The target is the response regulator Rcp1 from Cytophagales, and the sequence used may be a single domain of it: MKQIIYLVDDDEDDCYLAQRALHPEANCDFSVFSDGHALINYLVTHPAAPLPTLVLLDLNMPLLNGFETLRMLKANPEWATIPVVILTTSDHPDDRTRSYALGADAFLTKPADYRSLNEVLASVSNCWRSVLEQSHNV

The starting binder is a nanobody: QWQLVESGGGLVQAGGSLRLSCTASGFTVSTEAMGWYRQTAGNEREWVAFIYPNDQTFYADSVKGRFTISRDNAKNTVYLQMNSLKPEDTAVYYCAASHYDSSSTSWGQGTPVTVSS

Folding the sequences together gives this model.
């Protein structure tokens, strides 16, 4: 089954790096939304499209932030089953607690460097592969 | 050119009501996410309420149950009915359209609302 990954993040550099790190042989569809309104508007206007199998959601976005976006996703019965992983620069305990209270499935802190970002992404989806795993995988 | 024009702001006593209007030109309000933000001096704009093309509505927790967003497609207009107003609702209210294709937001000029105690 094809993996359909949505990244919701206003940081163009992190979005570009995540796309470049995709495993070239993986059966993955990867889409980027620069804020929560873009995501919600897309879901509303494309009801016949398959739902994402994973949403990676940044908390710190202008206009409609990640908490508000998460609340909107979980308030709609059709979207509430979508797995949501928070991927954000925040490591504040209150942000983690609030994210889980709103229905996040996981909370991951974005690392500063590309190689560490690749490892975080590989931990949540087979669309990315661990660099260490690639060299030792039989 | 996309334009949004707000009206309906003013001075009102706590517990009172106002209805804000936002009329769009250059695009159809039924095909975009439409809504309201508000801003007090020295603070970032705060999300208030939005209506999406499928008629789903969402509200900030601070206004839920008191404010109602609606749309009149024939007038190409979005409304914010504000009831049970509190002094903390005092702000400049901005109409916004979130354009899905461009990840951009169109803004109105803002309409001031003052709620006196």
């Amino acid at each position: 089954m094809k993996q359909i990954i949505y990244l919701v993040d206003d940081d163009e550099d992190d979005c570009y790096l995540a796309q470049r790190a995709l495993h070239p042989e993986a059966n993955c569809d990867f889409s980027v939304f620069s804020d929560g309104h873009a995501l919600i508007n897309y879901l509303v206007t494309h009801p016949a499209a398959p739902l994402p199998t994973l949403v990676l959601l940044d908390l710190n976005m202008p206009l409609l932030n990640g908490f508000e976006t998460l609340r909107m996703l979980k308030a709609n019965p059709e979207w509430a089953t979508i797995p949501v992983v928070i991927l954000t620069t925040s490591d504040h305990p209150d942000d983690r607690t609030r994210s889980y209270a709103l229905g996040a499935d996981a909370f991951l802190t974005k690392p500063a460097d590309y190689r560490s970002l690749n490892e975080v992404l590989a931990s949540v989806s087979n669309c990315w592969r661990s660099v260490l795993e690639q060299s030792h995988n039989v | 050119q996309w334009q949004l024009v707000e009206s309906g702001g003013g001075l009102v006593q706590a517990g009172g009501s106002l209805r804000l209007s936002c009329t769009a030109s250059g695009f159809t309000v039924s095909t975009e996410a439409m809504g309201w933000y508000r801003q007090t001096a020295g603070n970032e704009r705060e999300w208030v309420a939005f209506i999406y093309p499928n008629d789903q509505t969402f509200y900030a927790d601070s206004v839920k149950g008191r404010f109602t967003i609606s749309r009149d497609n024939a007038k190409n207009t979005v409304y914010l009915q504000m009831n049970s107003l509190k002094p903390e609702d005092t702000a400049v209210y901005y109409c916004a359209a979130s354009h899905y294709d461009s990840s951009s937001t169109s803004w109105g000029q803002g309409t001031p609302v003052t709620v006196s105690s």

The site combines two helical stretches of the target, around H37 to T45 and E68 to M72, with nearby loops carrying D35, L63, L64 and W79. At the start, the binder's Y37, F50, Y52 and S98 gather around target H37. Binder W47 lies against target L64, E68 and M72, and binder D61 forms a salt bridge with target R71. Numbering runs sequentially along each chain, without an antibody scheme, and every change is in the binder. All structures and effects on binding are computed, not measured.

Trial 1 makes F58S in CDR2, where the phenylalanine rests on target M72. The change is predicted to be very damaging, and the variant cannot be placed on the target with confidence. Methionine's flexible, sulfur-bearing chain fits well against aromatic rings, and a small polar serine probably offers it too little surface. The starting design remains the parent sequence, meaning the best design so far, on which each new trial is built.

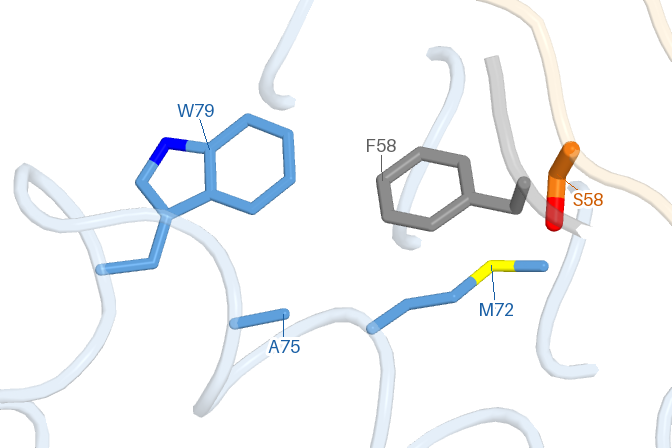
F58S beside target M72, A75 and W79, with the old side chain in gray, the new one in orange and target residues in blue. Throughout, dashed lines are the polar contacts of just the one model drawn; only those that persist from model to model count as bonds in the text.

Trial 2 is A33V+F50Y. In CDR1, A33 only grazes target N41, while F50 in CDR2 sits against target H37. The pair scores far below the parent sequence and yields no reliable complex. Both changes add bulk, a branched side chain in one case and a hydroxyl in the other, so crowding is plausible, but the blame cannot be assigned to either alone.

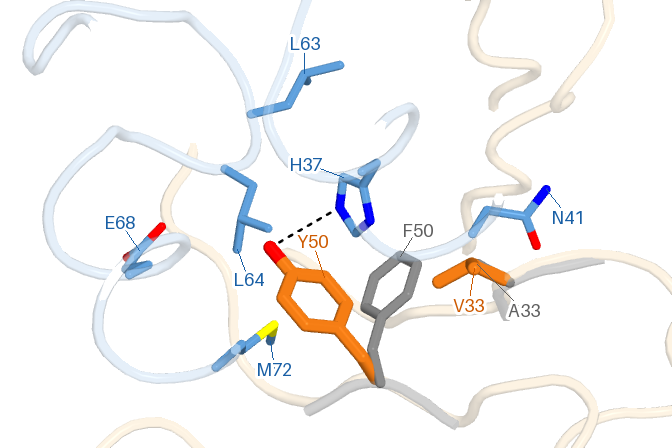
A33V+F50Y with target H37, N41, L63, L64, E68 and M72.

Trial 3 makes S98L in CDR3, replacing a serine that touches target H37. This change is predicted to be helpful. The leucine meets the same histidine, so no new partner accounts for the gain. Its larger nonpolar side chain probably covers the ring more fully than serine can. S98L is carried forward.

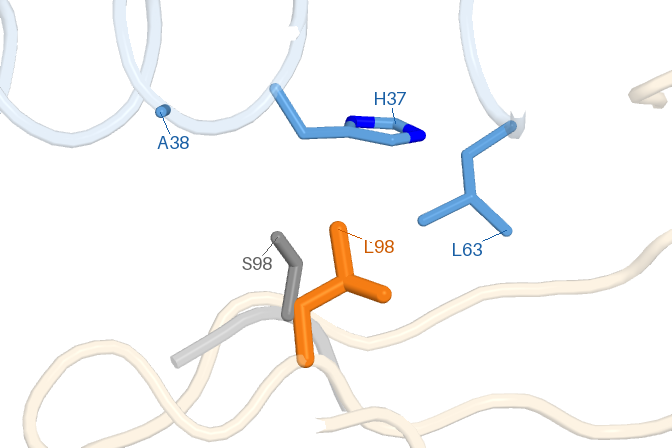
S98L next to target H37, A38 and L63.

Trial 4 combines Q56L+T105Y. Q56 in CDR2 hydrogen-bonds to target N76, and T105 in CDR3 just reaches target L63. Together the changes score above the parent sequence, and both are kept. L56 gives up the hydrogen bond and leans on target W79, while Y105 hydrogen-bonds to target D35 and lies against D35, H37 and L63. Elsewhere, binder A33 settles against target N41 as binder Y100 leaves it, and binder W47 gains contact with target H37. Leucine suits a tryptophan face, and tyrosine offers both a ring for packing and a hydroxyl for a carboxylate. Either change, or both, could supply the benefit.

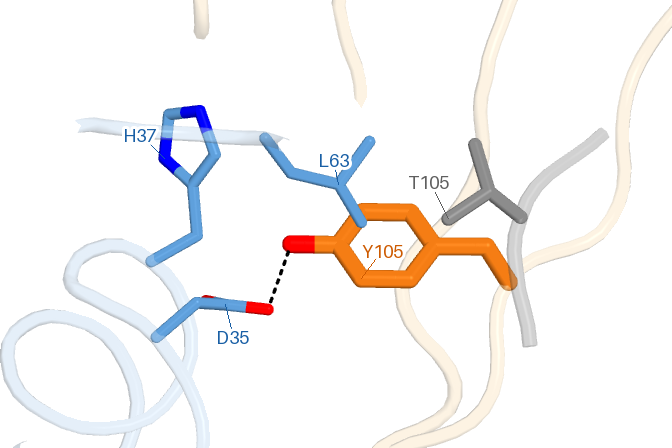
T105Y with target D35, H37 and L63.

Trial 5 tests Y52R in CDR2. The tyrosine hydrogen-bonds to target H37 and lies along I40, N41 and V44 of the same helix. Arginine is predicted to be severely harmful, with no trustworthy placement of the binder. It can donate hydrogen bonds, but its flexible, charged side chain is probably a poor substitute for a rigid ring over this partly nonpolar surface.

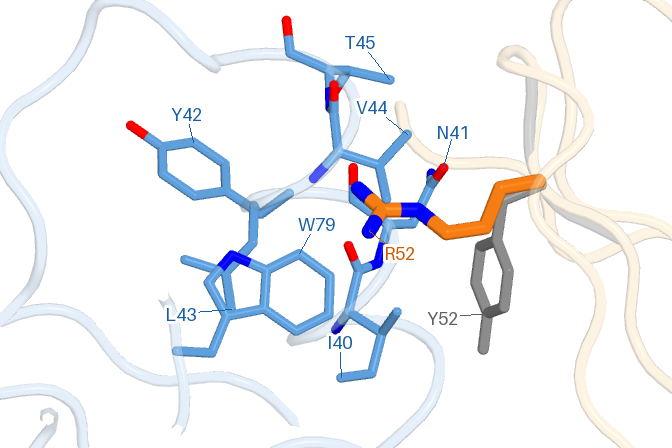
Y52R laid onto the parent's pose, with target I40 through T45 and W79.

Trial 6 is F58S+L98Q, altering the ring on target M72 and the leucine on target H37. The variant scores below the parent sequence. S58 still touches target M72, which loses binder W47 and gains binder Y52 as a neighbor. Q98 contacts target H37 and A38 and hydrogen-bonds to N41. Both changes remove nonpolar surface, a likely cost that this trial cannot divide between them. Unlike in trial 1, a complex with S58 can be modelled, perhaps because the changes kept since then help hold it together.

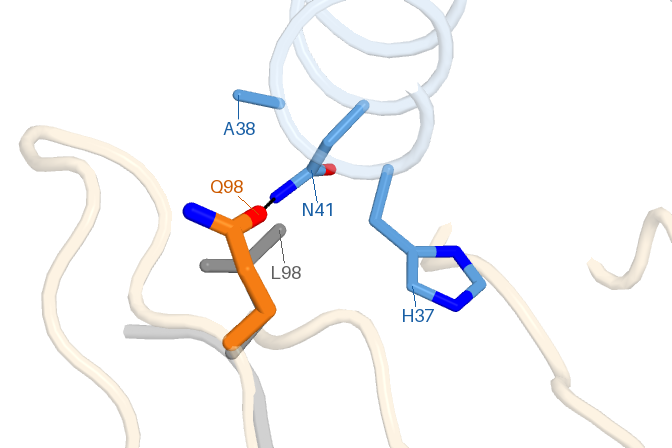
L98Q, from the F58S+L98Q variant, with target H37, A38 and N41.

Trial 7 makes F58L, swapping the ring on target M72 for a branched aliphatic chain. The swap is predicted to be harmful. Leucine keeps contact with target M72, but binder W47 loses its own, as it did in trial 6. Being hydrophobic is apparently not enough here: the size and flatness of phenylalanine may help seat the methionine against both binder residues.

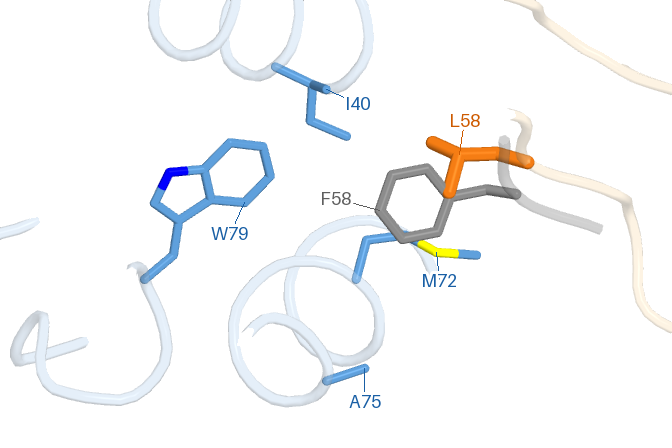
F58L among target I40, M72, A75 and W79.

Trial 8 is Y52Q, at the tyrosine that links target H37 with the I40, N41 and V44 patch. It scores far below the parent sequence, and the binding arrangement becomes too uncertain to read. Glutamine is neutral, so the charge of arginine cannot be the whole story at this position. Loss of the tyrosine's shape and reach would explain both results.

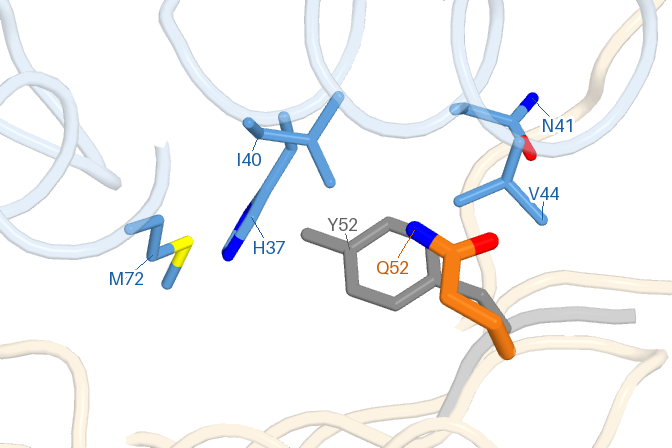
Y52Q facing target H37, I40, N41, V44 and M72.

Trial 9 takes L98Q by itself, replacing the leucine that rests on target H37. The change is predicted to be damaging. Q98 touches target H37 and A38 and hydrogen-bonds to N41 through both backbone and side chain, and binder P53 gains contact with target V44. The contacts alone do not explain the drop. One possibility is that the amide pays more to shed its water than the new bonds return, a reason to be wary of judging a design by its hydrogen bonds.

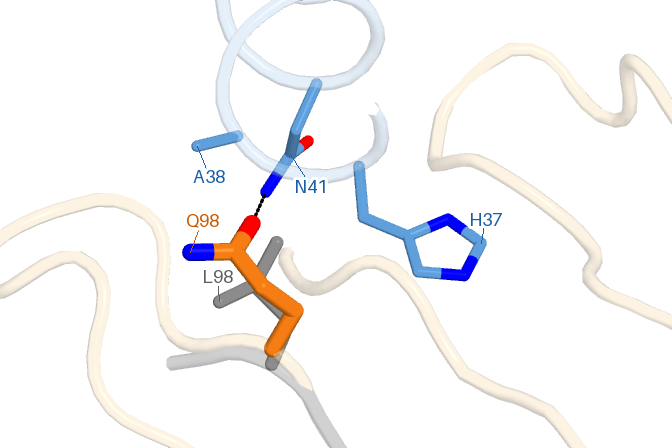
L98Q as a single change, with target H37, A38 and N41.

Trial 10 puts threonine in place of the tyrosine spanning target H37 to V44. Y52T is predicted to be highly damaging, and no dependable complex emerges. Threonine has a hydroxyl too, but holds it close to the backbone, probably too far from target H37, and it has no ring to spread along the helix.

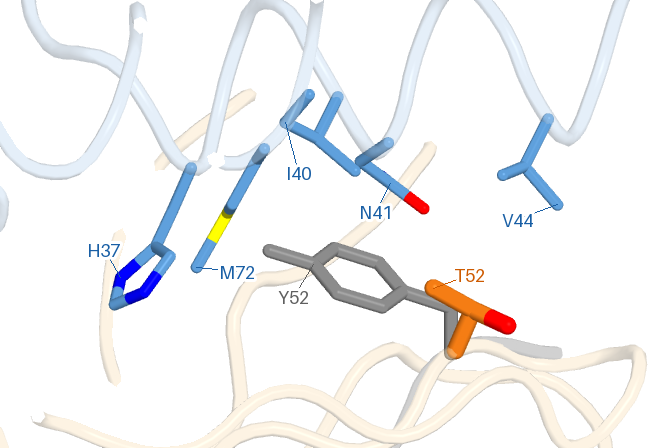
Y52T with target H37, I40, N41, V44 and M72.

Trial 11 makes F58K, again at the phenylalanine on target M72. The lysine variant scores far below the parent sequence, with its position on the target unresolved. A charge is likely to be costly beside this nonpolar patch, which would explain why lysine fares worse than leucine in the same parent sequence.

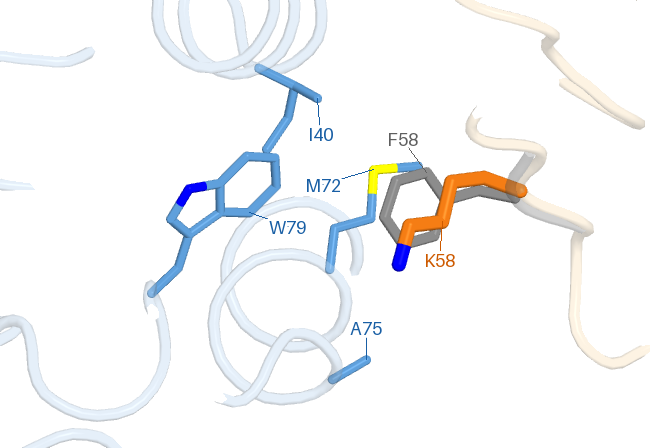
F58K laid onto the parent's pose, near target I40, M72, A75 and W79.

Trial 12 is Y105K. The tyrosine hydrogen-bonds to target D35 and also covers H37 and L63. Lysine is predicted to be very harmful and leaves no clear binding mode. A positive charge near an aspartate looks attractive on paper, but a thin, flexible chain probably cannot replace the ring's packing. This supports the value of Y105, though it does not show how much Q56L contributed in trial 4.

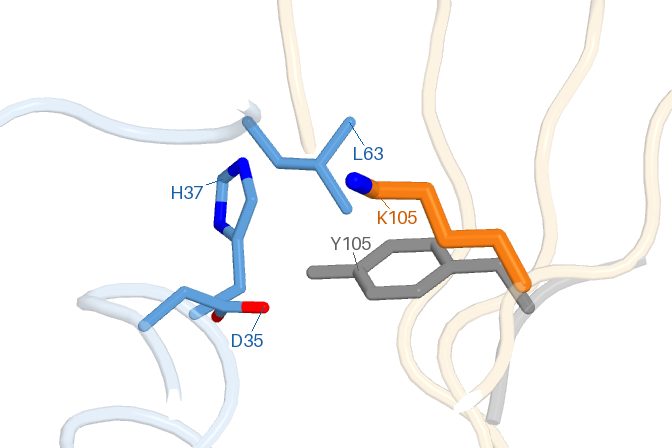
Y105K laid onto the parent's pose, with target D35, H37 and L63.

Trial 13 combines Y52V+L98D. Both old residues contact target H37, and the tyrosine extends over I40, N41 and V44. The combination scores far below the parent sequence and cannot be positioned reliably. Losing Y52 could be sufficient, given the earlier single changes. Burying an aspartate at binder position 98 may add a penalty, but that effect is not isolated.

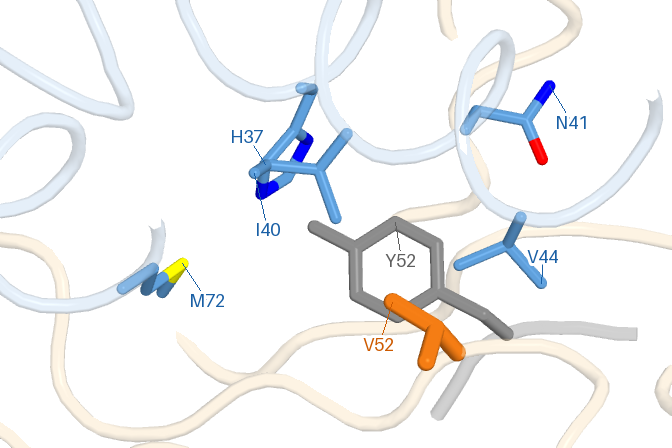
Y52V beside target H37, I40, N41, V44 and M72.

Trial 14 alters the same neighbors of target H37 with Y52N+L98I. This pair is predicted to be severely damaging, and again there is no credible structure to inspect. Isoleucine preserves the nonpolar character of leucine, so suspicion falls mainly on the short, polar asparagine. Isoleucine does branch differently, however, and the trial cannot tell whether it would be tolerated alone.

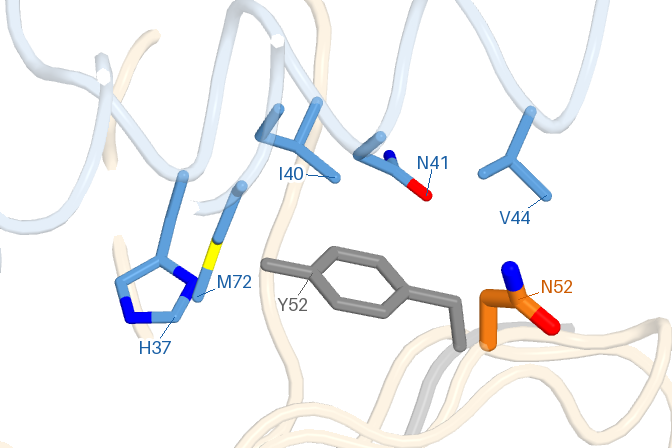
Y52N near target H37, I40, N41, V44 and M72.

Trial 15 makes F50T, shrinking the CDR2 side chain that presses on target H37. It scores below the parent sequence. Threonine still reaches the histidine, but binder A33 loses contact with target N41. The smaller residue probably covers the histidine less well and may let the neighboring surfaces shift.

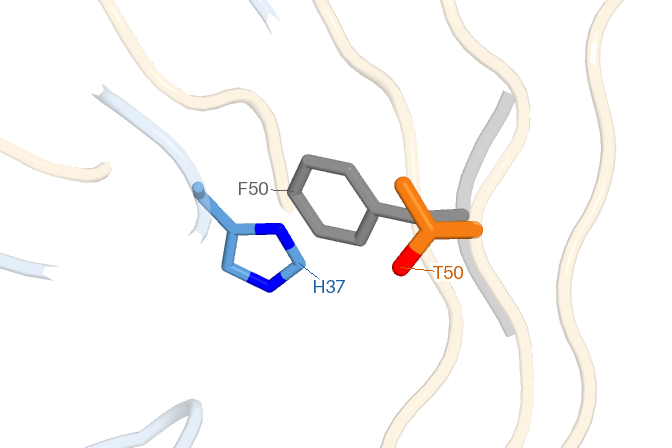
F50T against target H37.

Trial 16 tests A33Q, at the alanine that has rested on target N41 since trial 4. The change is predicted to be strongly harmful, and the model finds no convincing fit. Glutamine could in principle hydrogen-bond to an asparagine, but there may be room here for little more than a methyl group. That reading also fits trial 2, although the valine there came with another change.

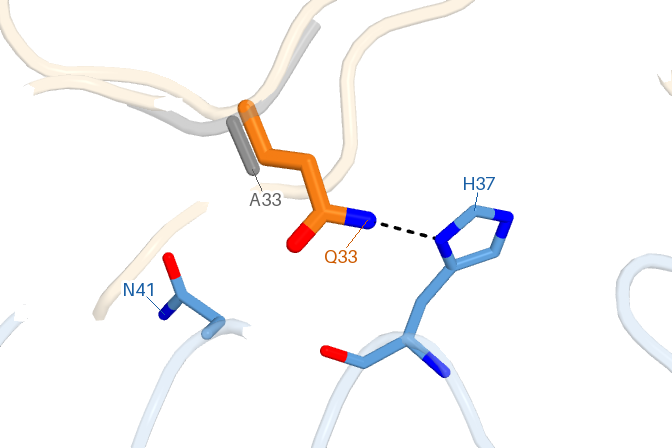
A33Q with target H37 and N41.

Trial 17 makes Y100D in CDR3. In the parent sequence, this tyrosine lies against target H46 and hydrogen-bonds to it. The change is predicted to be advantageous and is kept. D100 drops those contacts and hydrogen-bonds to target N41 instead. A short carboxylate is a good acceptor for an asparagine amide, and a bond to this central residue may be worth more than contact at the edge of the site.

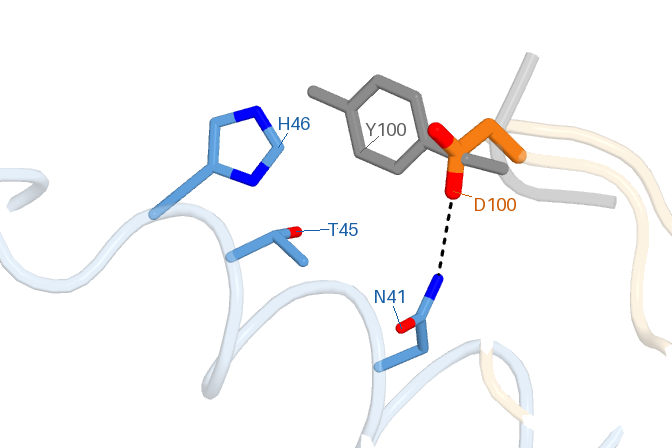
Y100D with target N41, T45 and H46.

The best design overall carries Q56L+S98L+Y100D+T105Y: QWQLVESGGGLVQAGGSLRLSCTASGFTVSTEAMGWYRQTAGNEREWVAFIYPNDLTFYADSVKGRFTISRDNAKNTVYLQMNSLKPEDTAVYYCAALHDDSSSYSWGQGTPVTVSS

It scores far above the starting design, and its interface is predicted with moderate confidence.

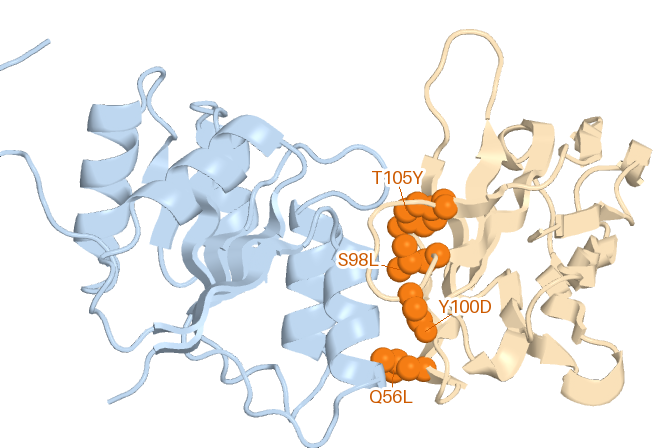
The whole final complex, with the target in pale blue, the binder in pale orange and the side chains that differ from the start as orange spheres.

The predictions favor a binder that surrounds target H37 with aromatic and nonpolar side chains. The strongest case is for tyrosine at binder position 52, which hydrogen-bonds to the histidine while covering the adjoining helix, and every variant lacking it scores far below its parent sequence. Around it, the binder does better with phenylalanine than threonine at 50, with leucine than serine or glutamine at 98, and with a tyrosine at 105 that also reaches target D35 and L63.

Over target M72, phenylalanine is the preferred residue among those tried at binder position 58. Leucine at 56 suits target W79, though it is never tested alone. Beside target N41, the predictions favor a small alanine at binder position 33 and a hydrogen-bonding aspartate at 100. The binder's framework residues Y37, W47, D61 and W107 also sit in the modelled interface, but no trial probes them.

What to avoid, on these predictions, is trading the binder's rings at 50, 52, 58 or 105 for smaller or charged side chains, enlarging position 33, or giving up nonpolar packing at 98 for extra hydrogen bonds.